# Side-chain substitutions in a minibinder for ribosomal protein bL21

The starting design was a 75-residue helical minibinder that sat with two helices against the β-strands and loops of its target, bacterial large ribosomal subunit protein bL21 (possibly a single domain of it). All structures and binding effects described here were computed, not measured.

Target sequence: MEFAVIKTGGKQYKVSVGDSVNIEKMRGEFKEGDKITFDKVLLVDNGKDTTTIGTPYIDGAKVEAVLEKIGRAKKVIVIKYKQKSRYFKKNGHRQPFFKVKIAAIV

Starting design: EEEEEEEEEELFEEVDIAIELIEFLIDFMKDPDRKRKRQLVALLKEFIRYYFDKANEEQRKIFDRLMEELMKQLQ

The predicted pose of the binder on its target:
Amino acid sequence: MEFAVIKTGGKQYKVSVGDSVNIEKMRGEFKEGDKITFDKVLLVDNGKDTTTIGTPYIDGAKVEAVLEKIGRAKKVIVIKYKQKSRYFKKNGHRQPFFKVKIAAIV
Amino acid sequence: EEEEEEEEEELFEEVDIAIELIEFLIDFMKDPDRKRKRQLVALLKEFIRYYFDKANEEQRKIFDRLMEELMKQLQ
């Protein structure tokens, strides 16, 4: 199976065409259905006999994706019931993420 | 000198990117269903050699460890 390794948001991700991947939210205005192009491609393996590796990025290589979902990861929520309050307060940080569908490795 | 220092910091940043990729690929090769493991090991050995001379002292220590881990993948 052909795959690439991309760098986005300070993290590296292994991706193949058809994968849905959760990545760190990108800066900017985005909505579901938007096309996203990753131009920081570290490695491409053609799934057969060739692996290309960049120093650090492969010039001209791109990974194209479609933004499927904008969400926030759930965190464990501590509920203090013995404080005589029925009010539940969420005390976690939920990291924003993009779920993207990989459309092409160019 | 200012240009030299800025170029050196940029170069070390590129080396850090390479280190992270190597670590990821070593973990990737631990999957028993990996084909072409020997070919990937050979590629990564050349990749490490390329960056070794560009690395600072701390990064070179990391490359030494990574080379040992990489060789274990062939055992």

Along helix 1 of the binder, I17, L21, F24, L25 and F28 covered a surface formed by target F3, V5, K7, K14, L42, L43 and I53. Binder E14 rested on target P56, while E20 and the backbone of I17 met target Q12. In the loop after this helix, binder R36 formed a salt bridge with target D45, lay along K48 and D49, and hydrogen-bonded to T51.

In helix 2, binder Q39 hydrogen-bonded to the backbone of target D49. Binder L43, F47, Y50 and Y51 followed the target stretch containing T51, I53 and T55. Each variant was made from the running best and compared with it, and all substitutions were in the binder.

## 1. L11I + Y51W + F52Y

L11I + Y51W + F52Y left predicted binding about the same. Positions 11 and 52 had no lasting contact with the target before or after. In helix 2, the larger ring of W51 kept the contact with target T55 and extended to P56, but binder I17 lost its backbone hydrogen bond to target Q12. The gain and loss may have offset each other. The starting design remained the running best.

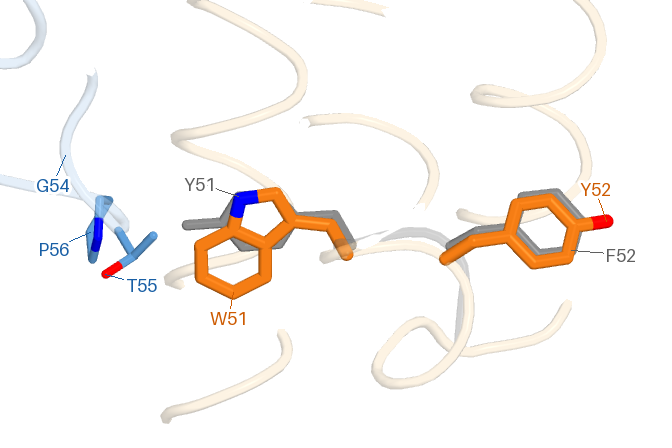
Y51W and F52Y are shown near target G54, T55 and P56, with old side chains in gray, new ones in orange and target residues in blue. Throughout, dashed lines are the polar contacts of just the one model drawn; a bond that most other predictions lack is treated as absent in the text.

## 2. I19M + F24L

The I19M + F24L variant was predicted to bind much more weakly and was discarded. It could not be placed reliably on the target, so its new contacts were unknown. Binder I19 had made no stable contact, whereas F24, in helix 1, had lain against target V5 and K14. Shorter, branched leucine may have covered that surface poorly, although the two substitutions were not separated.

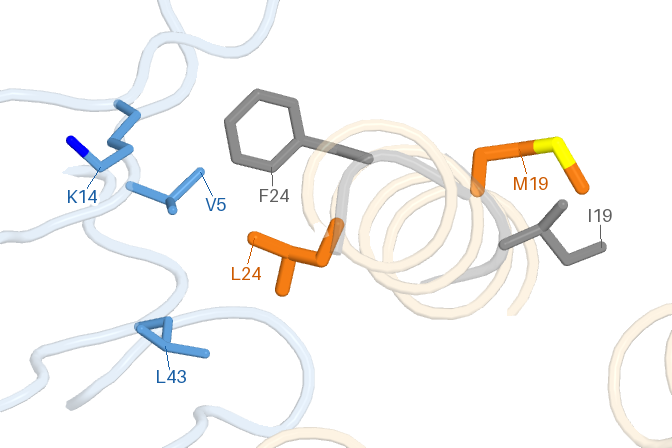
I19M and F24L are overlaid on the earlier design's pose, with target V5, K14 and L43.

## 3. F24L + F47Y

With F24L + F47Y, predicted binding was again far weaker, and the running best was unchanged. The binding mode was uncertain. Besides removing the ring that met target V5 and K14, this variant added a hydroxyl to the helix 2 ring resting on target I53. Either could have contributed, but two similar losses sharing F24L pointed toward position 24.

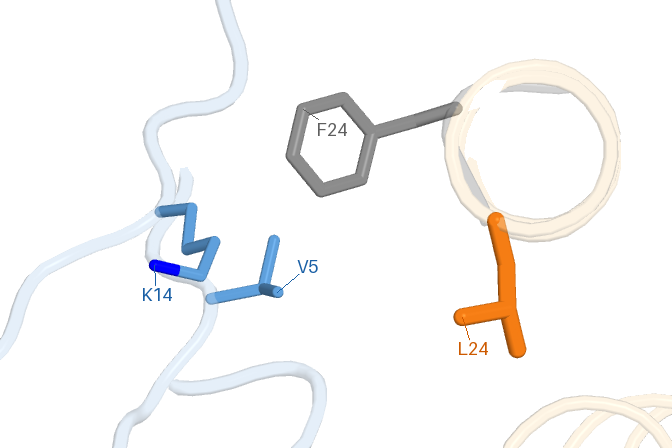
F24L is superimposed on the earlier design's pose beside target V5 and K14.

## 4. Q39N + Y51F

Q39N + Y51F was predicted to bind more weakly and was not retained. Both substitutions trimmed helix 2 side chains, and the resulting complex was not well defined. Asparagine is one methylene shorter than glutamine and may have fallen short of the target D49 backbone. Phenylalanine kept a ring at the position that had faced target T55, but lacked the hydroxyl. Their individual effects were unresolved.

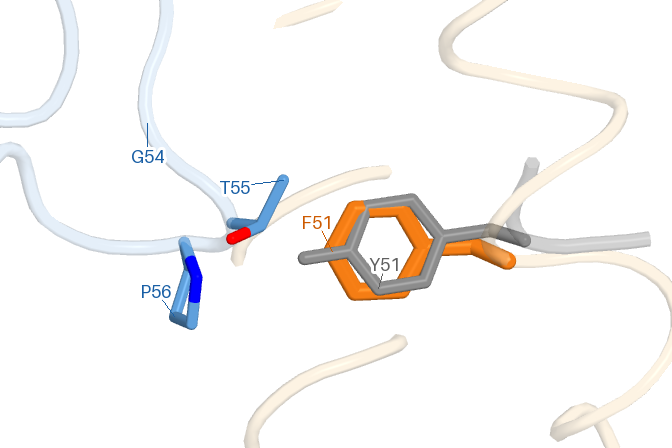
Y51F is shown with target G54, T55 and P56.

## 5. L25Y + L43A

L25Y + L43A gave a variant predicted to bind far more weakly, and it was set aside. No dependable placement emerged. Binder L25 had touched target L43, and binder L43 had covered target T51 and I53. Tyrosine could have crowded the first site, while alanine would have removed most of the nonpolar surface at the second.

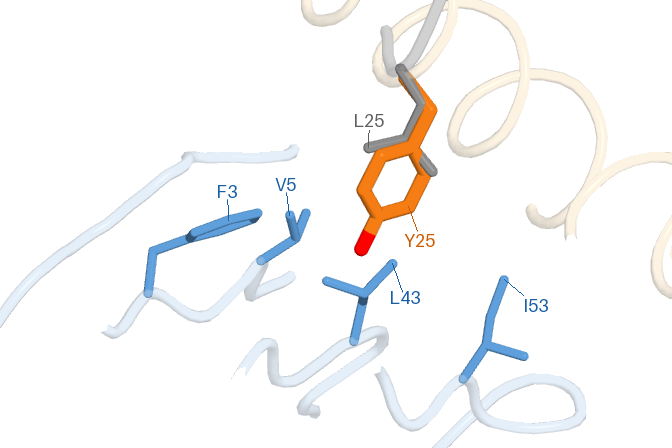
L25Y is laid onto the earlier design's pose among target F3, V5, L43 and I53.

## 6. F24M + F28W

The variant carrying F24M + F28W was predicted to bind more tightly and became the running best. In helix 1, M24 kept the contact with target V5 and exchanged K14 for Q12. One turn along, W28 met target F3 and K14, as F28 had done.

Methionine is long, unbranched and flexible, which may have let it follow the strand surface better than leucine. Tryptophan offered a broader face to the target's aromatic ring and lysine chain. The gain belonged to the pair, since neither was tested alone.

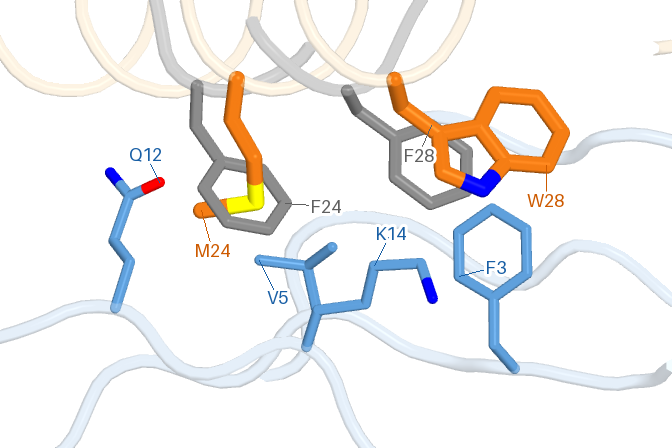
F24M and F28W are shown against target F3, V5, Q12 and K14.

## 7. I17S + M24Q + R36Q

Predicted binding weakened sharply with I17S + M24Q + R36Q, so none was kept. The variant's position on the target was unresolved. Serine removed most of the side chain that had contacted target K7 and L42, and glutamine at 24 introduced a polar amide where methionine had met target V5. R36Q eliminated the charge paired with target D45. Any of these could have been costly.

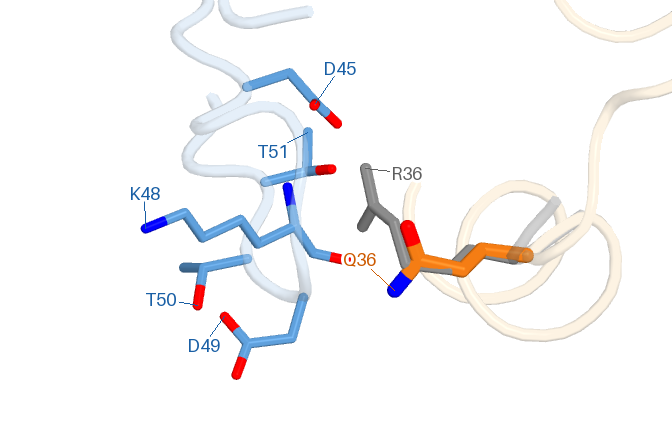
R36Q is overlaid on the earlier design's pose near target D45, K48, D49 and T51.

## 8. E1G + F47Y

E1G + F47Y was predicted to bind more tightly, and both substitutions were carried forward. The N-terminal residue made no persistent target contact in either form. F47 had touched target I53 and T55; Y47 retained I53 and formed a hydrogen bond to the backbone of target G54. Elsewhere, binder R36 lost its hydrogen bond to target T51.

Tyrosine plausibly suited this spot because it combined a ring for the isoleucine with a hydroxyl for the adjacent loop, though an effect of E1G could not be excluded. The result also strengthened the suspicion that F24L had caused the loss in variant 3.

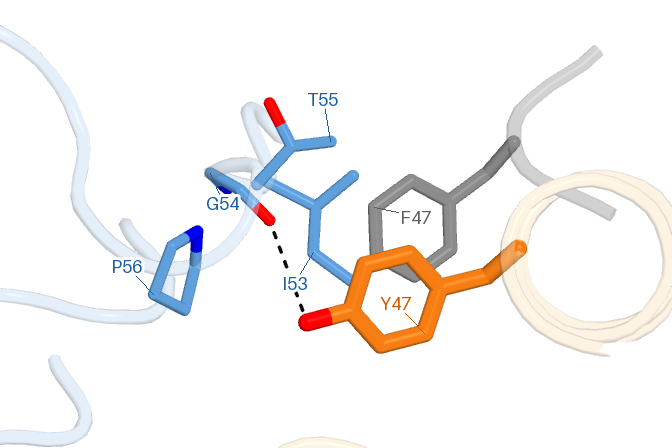
F47Y is shown beside target I53, G54, T55 and P56.

## 9. R36K + K61E

No appreciable change in predicted binding followed R36K + K61E, and the running best stood. Position 61, in helix 3, did not engage the target. K36 preserved the salt bridge with target D45 but gave up arginine's hydrogen bond to the K48 backbone and its contacts with K48 and D49. A positive charge thus appeared to matter more than these additional interactions.

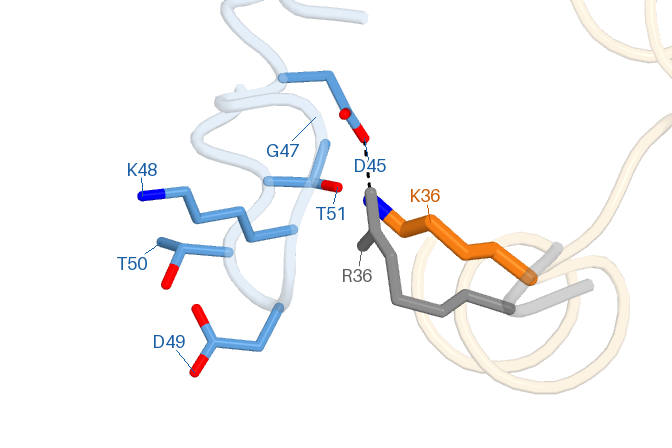
R36K is shown with target D45 and the neighbouring residues G47 to T51.

## 10. L21D + R36K

The L21D + R36K variant was predicted to bind much more weakly and was dropped. Its docking was uncertain. Because R36K had just been tolerated, L21D was the likelier cause. Binder L21, in helix 1, had rested on target V5 and I53, and a carboxylate there would probably have had to shed water without finding a compensating charge.

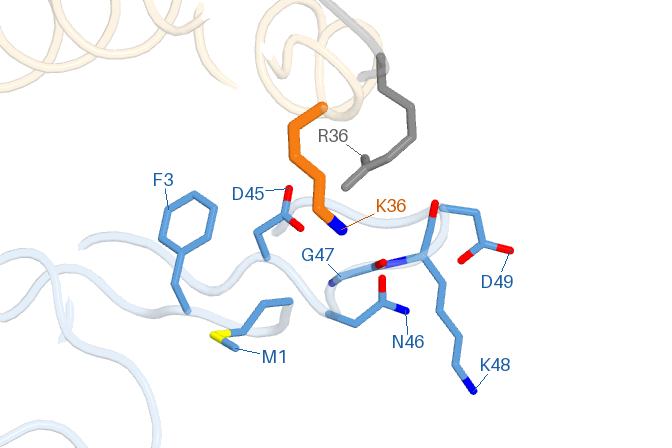
R36K is superimposed on the earlier design's pose, with target residues including D45, K48 and D49.

## 11. L21H + R36N

For L21H + R36N, the prediction was also far weaker binding, and the running best was retained. No reliable complex was obtained. Histidine brought a rigid, polar ring to the position facing target V5 and I53, while short, neutral asparagine could not form a salt bridge with target D45. Both were plausible liabilities.

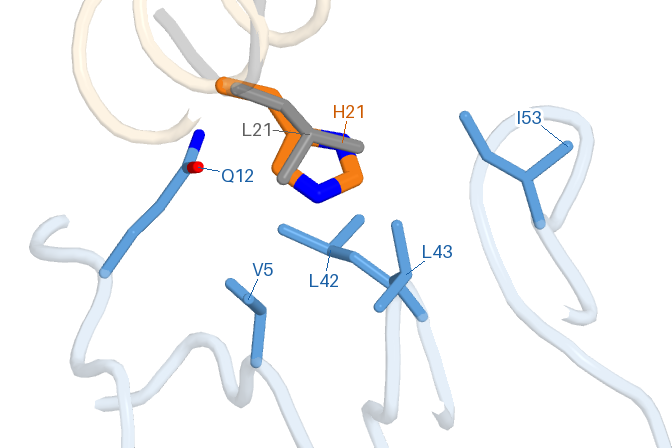
L21H is shown among target V5, Q12, L42, L43 and I53.

## 12. I17L + E20Y + L25Y

I17L + E20Y + L25Y was predicted to bind far more weakly and was not adopted. All three lay in helix 1, and the variant had no well-supported placement. Leucine shifted the branching of the side chain at target K7 and L42, and tyrosine replaced the glutamate beside target Q12. Binder L25 had only grazed target F3 and L43, but a rigid ring there may still have been hard to accommodate. L25Y had also been present in variant 5, though never alone.

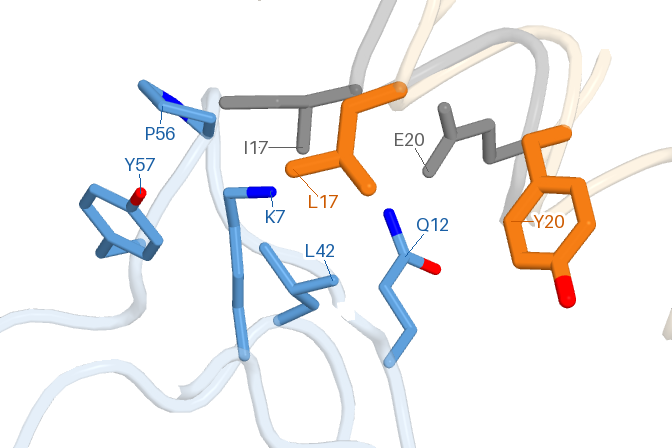
I17L and E20Y are laid onto the earlier design's pose near target K7, Q12, L42, P56 and Y57.

## 13. K35R + L40M + Y51W

With K35R + L40M + Y51W, the binder was predicted to bind more tightly, making this the new running best. Loop position 35 made no sustained target contact. In helix 2, L40 had brushed target T51, and M40 lightly touched both D45 and T51. The clearest change was at 51, where tyrosine's marginal contacts with target G54, T55 and P56 gave way to firmer tryptophan packing against T55 and P56. Binder Y47 lost its hydrogen bond to target G54.

A broad indole against a proline ring offered a reasonable explanation. However, Y51W had brought no net gain in variant 1, so any benefit may have depended on the accompanying residues.

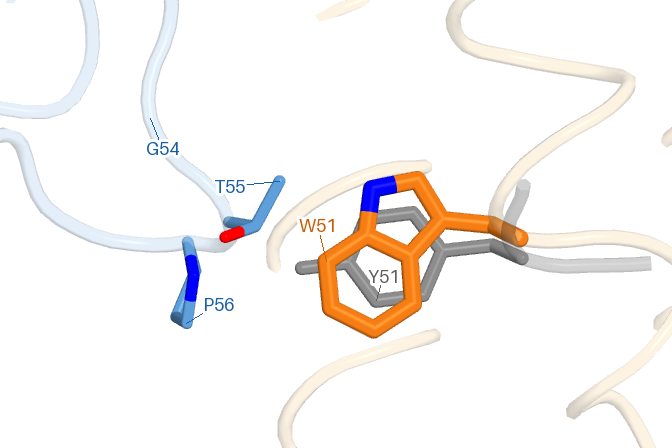
Y51W is shown against target G54, T55 and P56.

## 14. E3L + M40L

E3L + M40L was predicted to bind about as tightly as the running best, which stayed in place. Position 3 made no regular target contact. Restoring leucine at 40 left only a glancing contact with target T51, while binder L25 settled against target L43. This suggested that methionine at 40 had not been essential to the preceding gain.

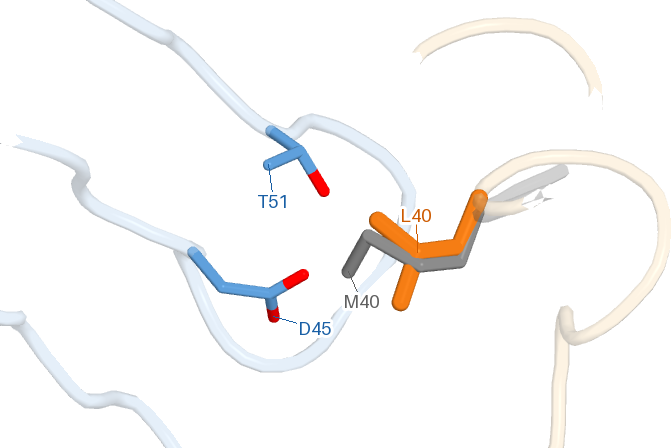
M40L is shown with target D45 and T51.

## 15. E14Q + M24L

The pair E14Q + M24L was predicted to bind much more weakly and was discarded. Its contacts could not be assigned with confidence. E14Q removed a charge beside target P56 with little change in size, and M24L altered the side chain on target V5 and Q12. Leucine at 24 had now accompanied a large predicted loss with three different partners, suggesting that shape mattered there as well as hydrophobicity.

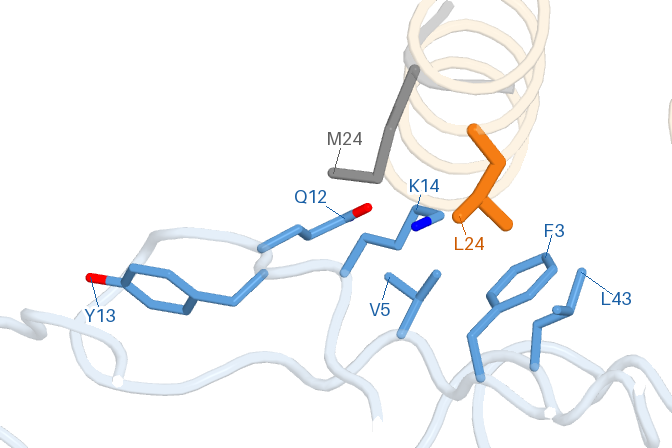
M24L is overlaid on the earlier design's pose among target F3, V5, Q12, K14 and L43.

## 16. E14Q + R36K

Predicted binding was essentially unchanged by E14Q + R36K, and neither was carried forward. Q14 rested on target P56 as glutamate had, so that contact did not appear to need a charge. K36 again kept only the salt bridge with target D45. The tolerance of E14Q further implicated M24L in the previous variant.

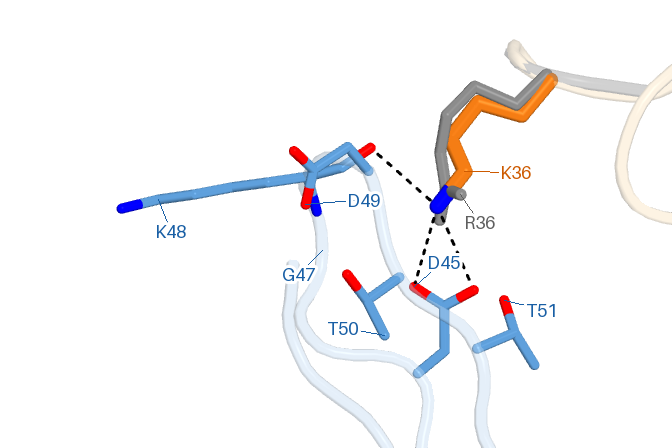
R36K is shown beside target D45, K48, D49 and their neighbours.

## 17. E20P + R36L + Y47A

E20P + R36L + Y47A was predicted to bind far more weakly, leaving the running best as it was. The variant lacked a clear binding mode. Proline, which has no backbone NH, could have distorted helix 1 beside target Q12. Leucine removed the charge facing target D45, and alanine removed the ring on target I53. The loss could not be apportioned among them.

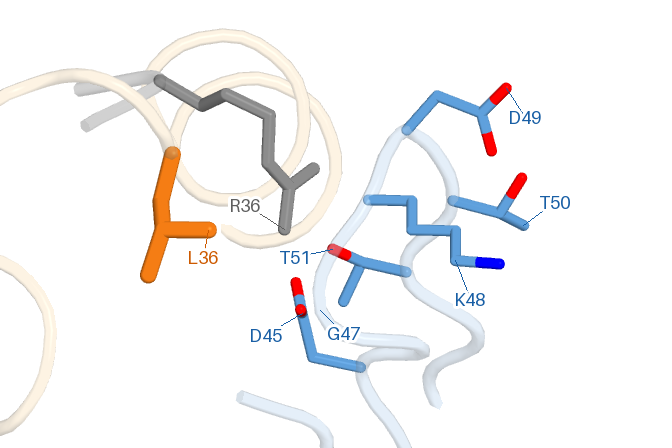
R36L is superimposed on the earlier design's pose near target D45, K48 and D49.

## 18. L25M + R36K

The L25M + R36K variant showed little difference in predicted binding and did not replace the running best. M25 made fuller contact with target F3 and L43 than leucine had. Binder L21 also gained target L43, M24 gained target K14, and Y47 recovered its hydrogen bond to the target G54 backbone. K36, however, formed no salt bridge and only skimmed target K48 and T50. Better packing may have compensated for the lost ion pair.

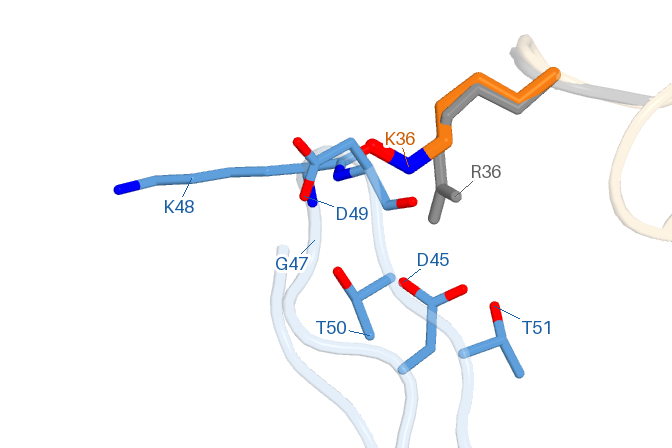
R36K is shown with target D45, K48, T50 and nearby residues.

## Final design and what the predictions favor

The best design overall was variant 13, which carried E1G + F24M + F28W + K35R + L40M + F47Y + Y51W relative to the start. It was predicted to bind far more tightly than the starting design, with a confidently modelled interface.

Final design: GEEEEEEEEELFEEVDIAIELIEMLIDWMKDPDRRRKRQMVALLKEYIRYWFDKANEEQRKIFDRLMEELMKQLQ

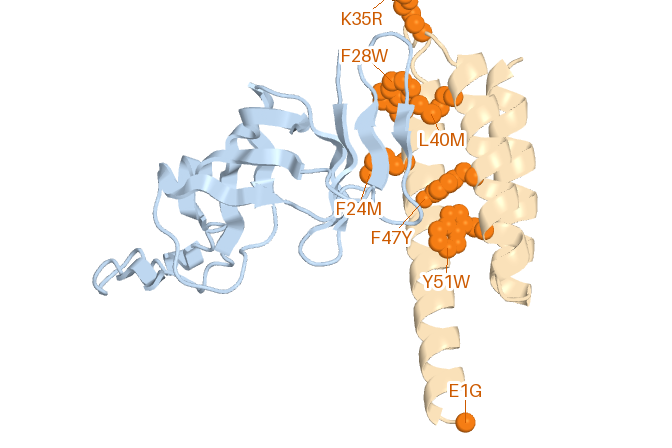
The whole final complex is shown with the target in pale blue, the binder in pale orange and side chains that differ from the start as orange spheres.

The predictions favor a nonpolar helix 1 face over the target's strands: I17 at target K7 and L42, L21 at target V5, L42 and I53, M24 at target V5 and Q12, and W28 at target F3 and K14. Position 24 accepted methionine or phenylalanine, and position 25 leucine or methionine. On helix 2, they favor L43 over target T51 and I53, and aromatic rings at 47, 50 and 51 along target I53, T55 and P56. At the polar edge, they favor arginine or lysine at 36 near target D45, with Q39 reaching the target D49 backbone.

The clearest choices to avoid were leucine at 24 and a charged or polar residue at 21. Tyrosine at 25, neutral residues at 36, proline at 20 and small residues at 17, 43 or 47 also appeared only in variants predicted to bind much more weakly. Each came with other substitutions, so these preferences remain inferences.